# Side-chain swaps in a minibinder against a BolA family regulator

A helical methionine, flanked by charged residues and lying near a hydrophobic β-strand, marks the binding site on this BolA family transcriptional regulator from Alphaproteobacteria. An 84-residue minibinder is modelled pairing one of its strands with that strand while resting side chains on the helix. All structures and binding changes here are computed, not measured in the lab.

Target sequence: MTMKDRMERKLTSGFHPQQLEIVDESEDHRGHGGYLEGGETHFRVLMRARSLKGMSRVARQRAVMSCLKAEMDERVHALALDVDV

Starting binder: GIYWNELTFEGAKIEATYDADTRRLTVKVTGAKEPLLVFVPSIDIVVEYEEAKDGENVREVDAKNIDFSGNKPKFTIVTDRLRR

Folding the sequences together gives this model.
């Protein structure tokens, strides 16, 4: 199971988003051989979830990081977030 | 040791360097078009850039009392818009 698939499942179950888009840098460069260590280290995440209503910006980032702790500890190196309600 | 990472966010470049011996974090944001929030989860530090700035915007943070050296945790960075 890819890091992308794991993150999609965890964010879906954790936040029940109405919109979730996850882009792996390696998938954008498929066929080119990409970069160091075979990819899956850089992701862009767009999430819209009403479950975040009332949370501060820092609290939202902390919740996302707590949800994805295993992936961040294992292979994910950087996240560009676009997270809102 | 020295830990380094970088990320591009909406055309802006975010570079983070952490010196575990001096416990100093340096975050440089270049070309930000809007206020940004930069989070470094492994040392639990948040850096807020309240202004859009065409050039470099460098922040240095003293990370006293954070023991990073013993476990060699991943040095990760996360960025989002500060507000919207």

Each design is made from the reference, the best binder so far, and compared with it. Swaps always concern the binder, and target residues are identified as such.

## 1. N5H/L37P/T79A

In the starting binder, N5 hydrogen-bonds to the backbone of target H77, L37 lies against target R57, V58 and Q61, and T79 pairs its backbone with target L79 and L81. Replacing them is predicted to be very harmful, and no reliable pose emerges. Proline lacks an amide hydrogen and may distort the strand facing the helix, though its effect is not isolated.

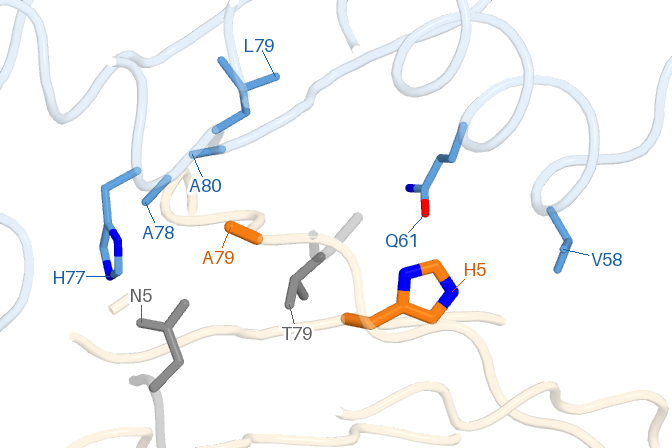
T79A and N5H near target H77, A78, L79 and A80, with old side chains gray, new ones orange and target residues blue. Only one of the repeated predictions is pictured each time, with dashes for its possible hydrogen bonds; a bond that most other predictions lack is treated as absent in the text.

## 2. N5D/L37A/L82I

N5 and L37 change again, now with L82, a loop residue that grazes target R57. This design is a far poorer predicted binder, and its placement is uncertain. Alanine may cover too little of the helix, while aspartate cannot donate a side-chain hydrogen bond as asparagine can.

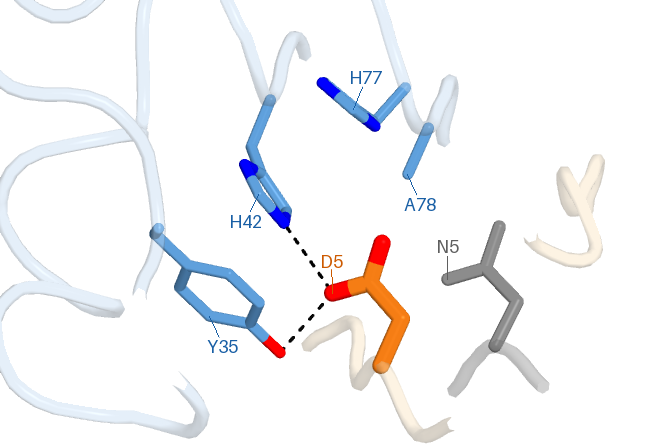
N5D beside target Y35, H42, H77 and A78.

## 3. I77V/L82I

I77, whose backbone pairs with target L79, becomes valine, and L82 near target R57 becomes isoleucine. The pair is predicted to be harmful. V77 makes backbone bonds to target H77 and L79, and I82 still grazes target R57, but binder L7 loses its contact with target L79 and A80. Even conservative swaps may thus loosen packing elsewhere.

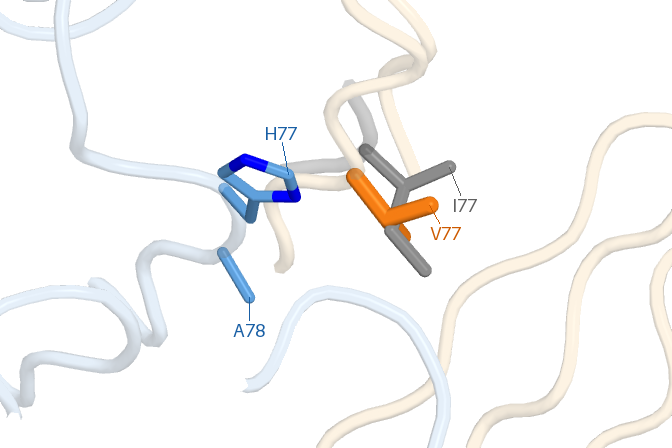
I77V with target H77 and A78.

## 4. N5Y/I77V/D80E

Swaps at N5 and I77, both bonded to the target backbone, accompany one at D80, which touches target L81 and hydrogen-bonds to the backbone of target V83, close to the like charge of target D82. The result is a much poorer predicted binder. No dependable pose is available, so crowding by the larger tyrosine or glutamate is only a possibility.

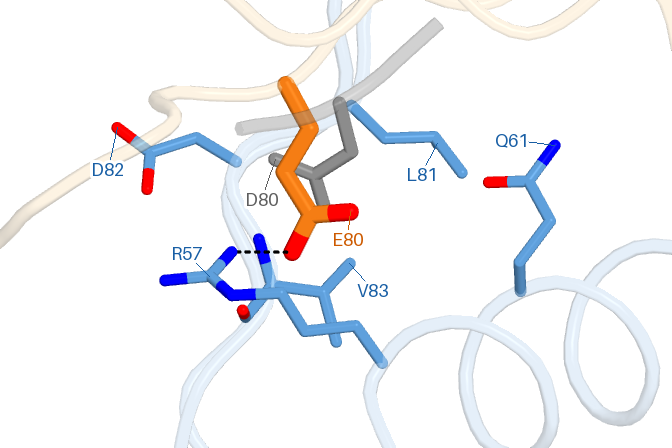
D80E among target R57, Q61, L81, D82 and V83.

## 5. N5M/L7I/T79A

L7, which lies across target A78, L79 and A80, is swapped along with the hydrogen-bonding N5 and the strand-paired T79. The combination is predicted to be harmful and leaves the binding mode unresolved. Methionine lacks asparagine's polar amide, and isoleucine branches closer to the backbone than leucine, so either might fit the target strand less well.

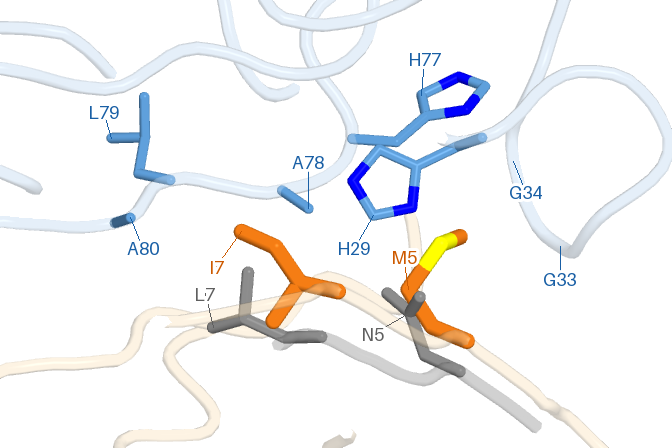
L7I and N5M near target H29, G33, G34 and H77 to A80.

## 6. N5D/D44E/L82I

D44, a loop residue forming a salt bridge with target R62, is lengthened, while N5 by target H77 and L82 by target R57 also change. The design is a far poorer predicted binder, with no trustworthy pose. L37 is intact here, so suspicion falls on N5D and L82I, shared with design 2, although D44E may contribute.

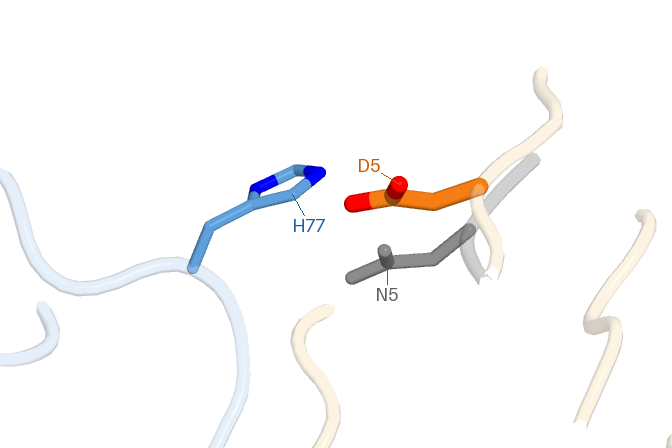
N5D beside target H77, with the variant laid onto the reference pose.

## 7. D67L/T79A

D67 sits in a loop without steady target contact, and T79 bonds through its backbone to target L79 and L81. These swaps are predicted to be helpful, and the design becomes the reference. A79 keeps the pairing, which evidently does not need threonine, and L67 has no steady partner. Elsewhere, P41 reaches target M72, K74 forms a salt bridge with target D73, and T76 bonds to the backbone of target V76. The loop may settle better, but neither swap can take sole credit.

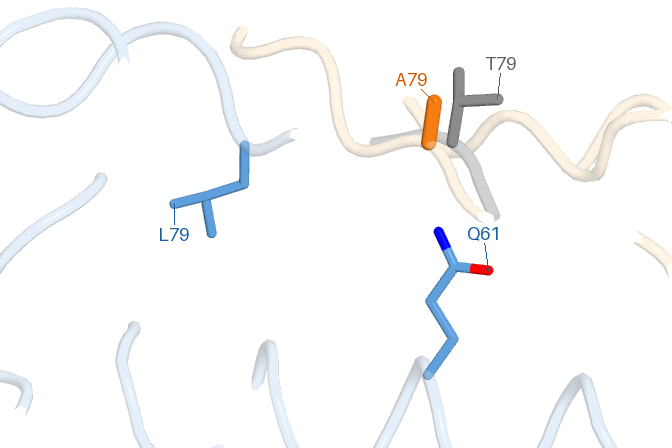
T79A with target Q61 and L79.

## 8. W4V/F75V/R84Q

W4 rests on target loop residues H32 and G33, whereas F75 and R84 have no lasting contacts. The design is a better predicted binder, and all three swaps enter the reference. V4 only brushes target G33 and G34, V75 brushes target H77, and Q84 lies against target R57. N5 gains a hydrogen bond to target H42, although P41 leaves target M65 and M72, and T76 also leaves the latter. Removing the bulky indole may let the first strand sit more comfortably.

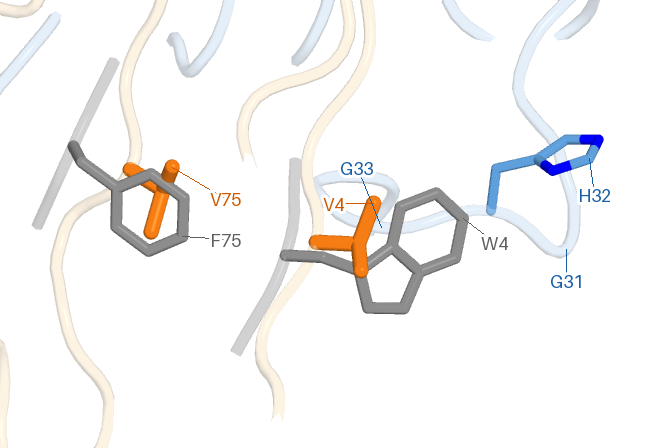
W4V and F75V, with target G31, H32 and G33.

## 9. N5H/L82F

N5 now touches target G33 and hydrogen-bonds to target H42 and the H77 backbone, while L82 skims target R57. Placing rings at both positions is predicted to be very harmful. H5 leans on target H77 without those hydrogen bonds, and F82 remains peripheral. A ring at position 5 may fit this polar niche poorly, though the phenylalanine could share the blame.

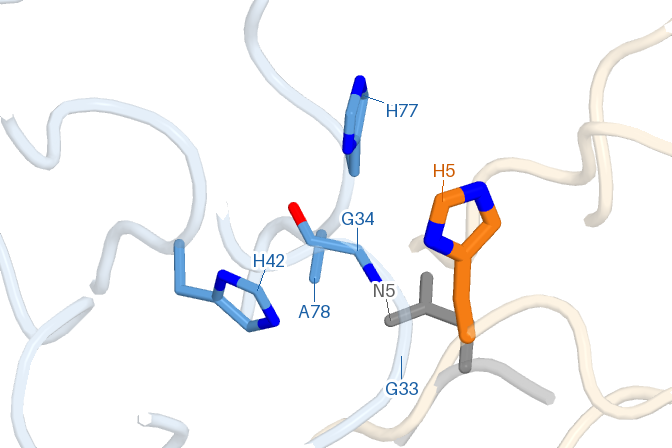
N5H among target G33, G34, H42, H77 and A78.

## 10. F39T/I77M

F39 spans target Q61, R62 and M65 on the helix, and I77 pairs with the backbone of target H77 and L79. Swapping both gives a much poorer predicted binder. M77 preserves the pairing, while T39 hydrogen-bonds to target Q61 and touches target M65 but no longer reaches target R62. A small polar group probably cannot replace the ring's broad cover.

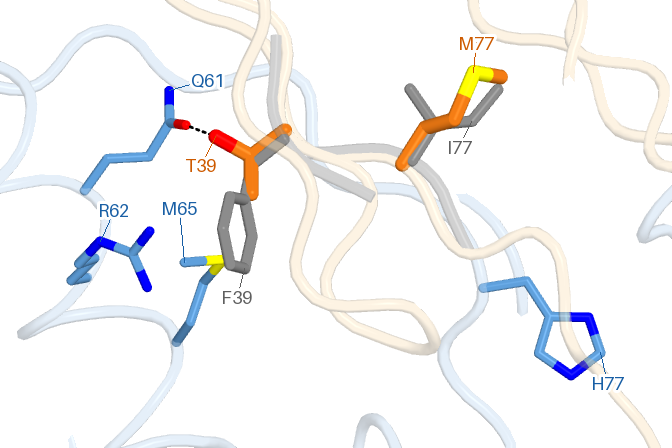
F39T and I77M with target Q61, R62, M65 and H77.

## 11. K74N/Q84R

K74 forms a salt bridge with target D73, and Q84, here returned to arginine, contacts target R57. The swaps are predicted to be harmless but bring no gain, so the reference stands. N74 only grazes target M72 and D73, while R84 bridges to target D82 near the like charge of target R48. These changes may offset each other, or each may matter little.

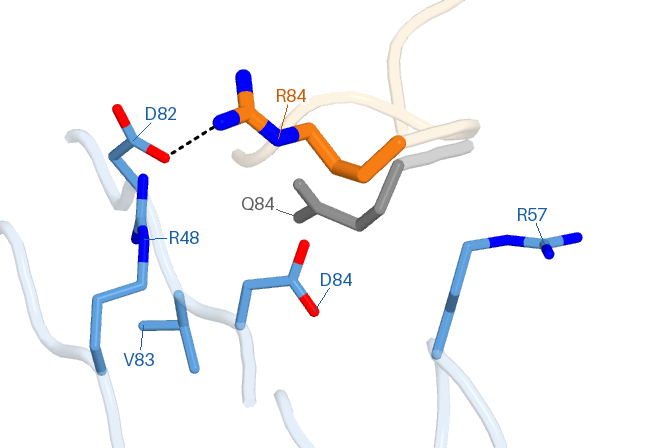
Q84R near target R48, R57, D82, V83 and D84.

## 12. L7N/T8Q/D80F

L7 covers target A78 to A80, and T8 lightly touches target E25, H29 and A80. D80 now bridges to target R57 besides contacting target L81 and V83. Changing all three is predicted to be very harmful, and the binder cannot be placed with confidence. A polar amide on a hydrophobic patch and a bulky ring in a charged setting are both plausible causes.

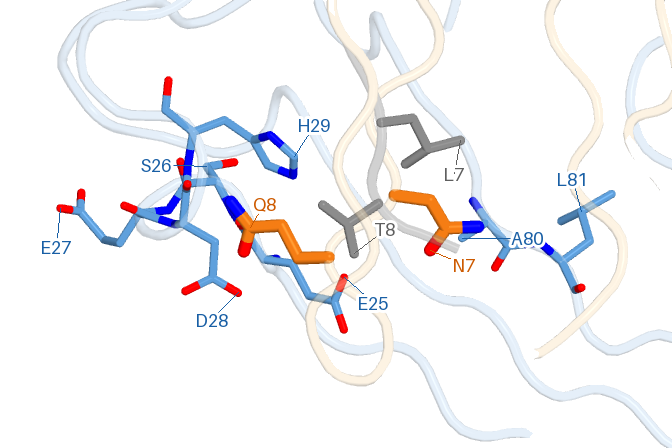
L7N and T8Q near target E25, H29 and A80, with the variant laid onto the reference pose.

## 13. T76I/I77K

T76 rests on target H77, just before I77 joins the paired strand. This design is a far poorer predicted binder and lacks a reliable pose. Isoleucine removes a hydroxyl at 76, and lysine brings charge and weaker strand preference to 77, which might unsettle the start of the pairing.

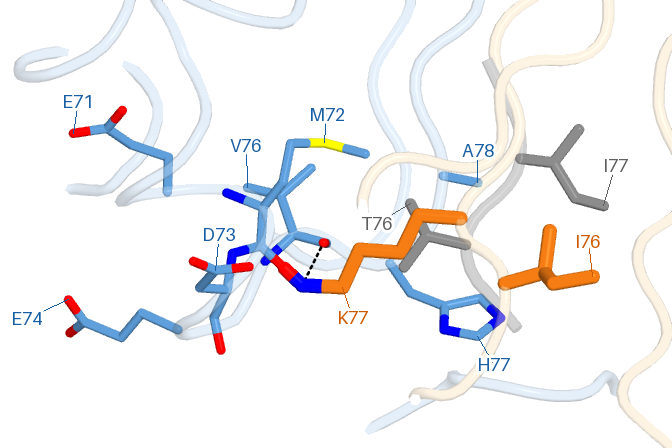
I77K and T76I near target M72, D73, V76 and H77.

## 14. F39T/V75W/T76V

F39 on the target helix changes together with V75 and T76, which respectively graze and rest on target H77. The set is predicted to be harmful. T39 again bonds to target Q61 and loses target R62, W75 stays marginal, and V76 adds contact with target M72, while N5 loses its bond to target H42. F39T is the common suspect with design 10, and the added packing may soften the loss here.

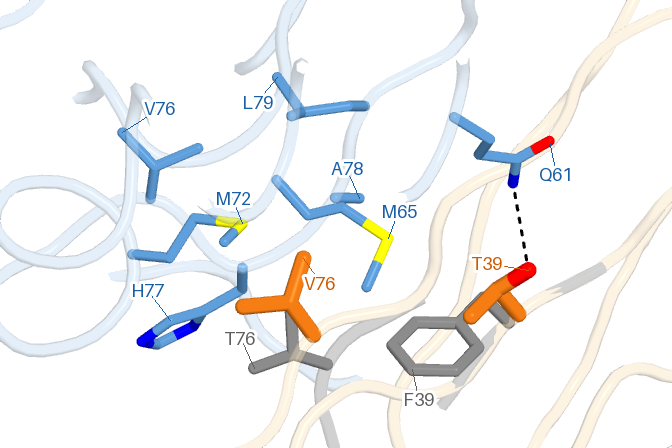
T76V and F39T with target Q61, M65, M72 and H77.

## 15. E10A/D80E/R81Y

E10 lies near the like charge of target D82, while D80 and R81 form salt bridges with target R57 and D82, respectively. A much poorer predicted binder results, with no settled pose. Any relief from removing E10's charge is presumably outweighed by losing the arginine or lengthening residue 80, as also happens in design 4.

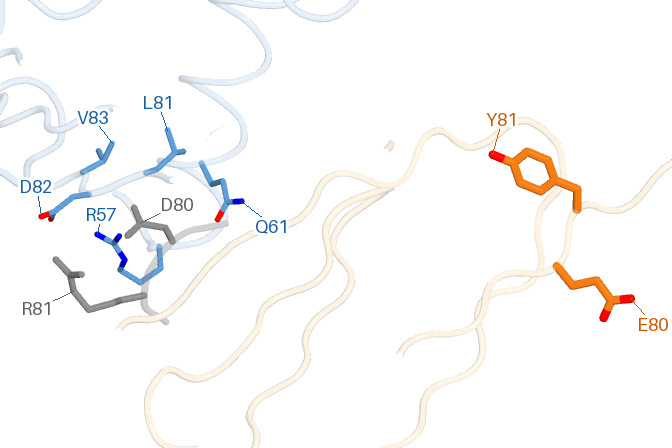
D80E and R81Y near target R57, L81, D82 and V83, with the variant laid onto the reference pose.

## 16. R24K/I43G/V75F

R24 and I43 make no steady target contact, and V75, here restored to phenylalanine, skims target H77. Together the swaps are predicted to be helpful and are carried forward. K24 has no steady partner, G43 brushes target K69 and D73, and F75 stays marginal. P41 regains target M65, E6 pairs with the backbone of target G33, and N5 trades its bonds to target H42 and H77 for one to the backbone of target G34. The swapped residues' own contacts do not explain the gain, though glycine may let its loop relax.

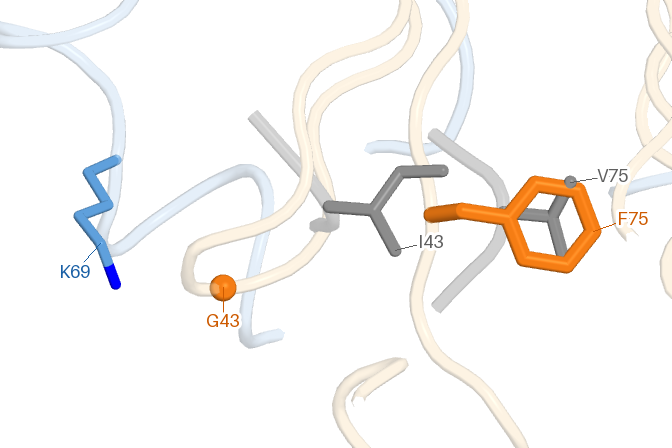
I43G and V75F with target K69, the old binder laid onto the new pose.

## 17. N5T/D80N

N5 bonds to target G34 and touches target H77, while D80 engages target R57, L81 and V83 near the like charge of target D82. The pair is predicted to be harmless, with no clear benefit, and is not kept. T5 and N80 retain packing on target H77 and L81, respectively, but lose the polar bonds. E6 gains packing on target H32, and the L82 backbone bonds to target R57. Compact shape may matter more here than any particular bond.

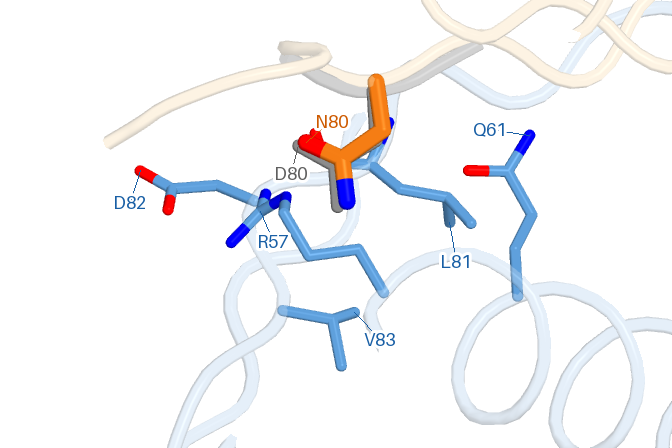
D80N among target R57, Q61, L81, D82 and V83.

## The resulting binder and the target's preferences

Design 16 is the best overall, and a far better predicted binder than the start. It carries W4V/R24K/I43G/D67L/T79A/R84Q, and its interface is modelled with confidence.

Final binder: GIYVNELTFEGAKIEATYDADTRKLTVKVTGAKEPLLVFVPSGDIVVEYEEAKDGENVREVDAKNILFSGNKPKFTIVADRLRQ

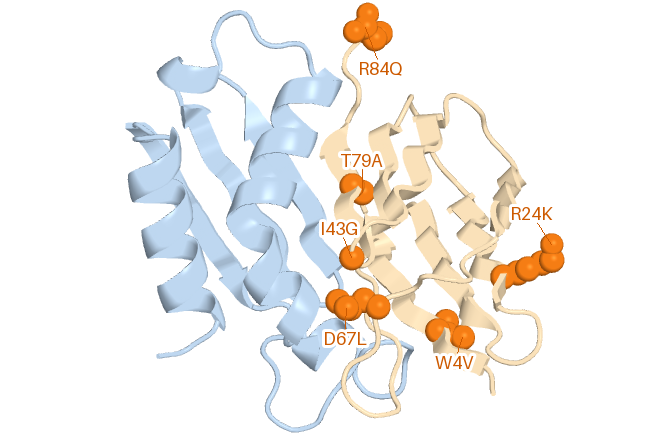
The whole final complex, with the target pale blue, the binder pale orange and side chains that differ from the start as orange spheres.

The predictions favor a binder whose residues 77 to 79 pair, backbone to backbone, with target H77, L79 and L81. Isoleucine suits 77, alanine suffices at 79, and V78 packs between target M65, L79 and L81. Hydrophobic side chains flank this pairing, with L7 and F9 on the target strand's alanines and L37, F39 and P41 on the helical face around target M65. Compact polar residues suit positions 5 and 80. The predicted gains come from grouped swaps, mostly at the rim, including smaller residues at 4 and 43 and leucine at 67, which ends up against target D73.

The predictions disfavor designs with proline or alanine at 37, threonine at 39, lysine at 77, isoleucine or asparagine at 7, larger residues at 5 or 80, aspartate at 5, or replacements for L82. Each warning rests on combined swaps, but together they favor preserving the paired strand and its hydrophobic flanks while varying the periphery.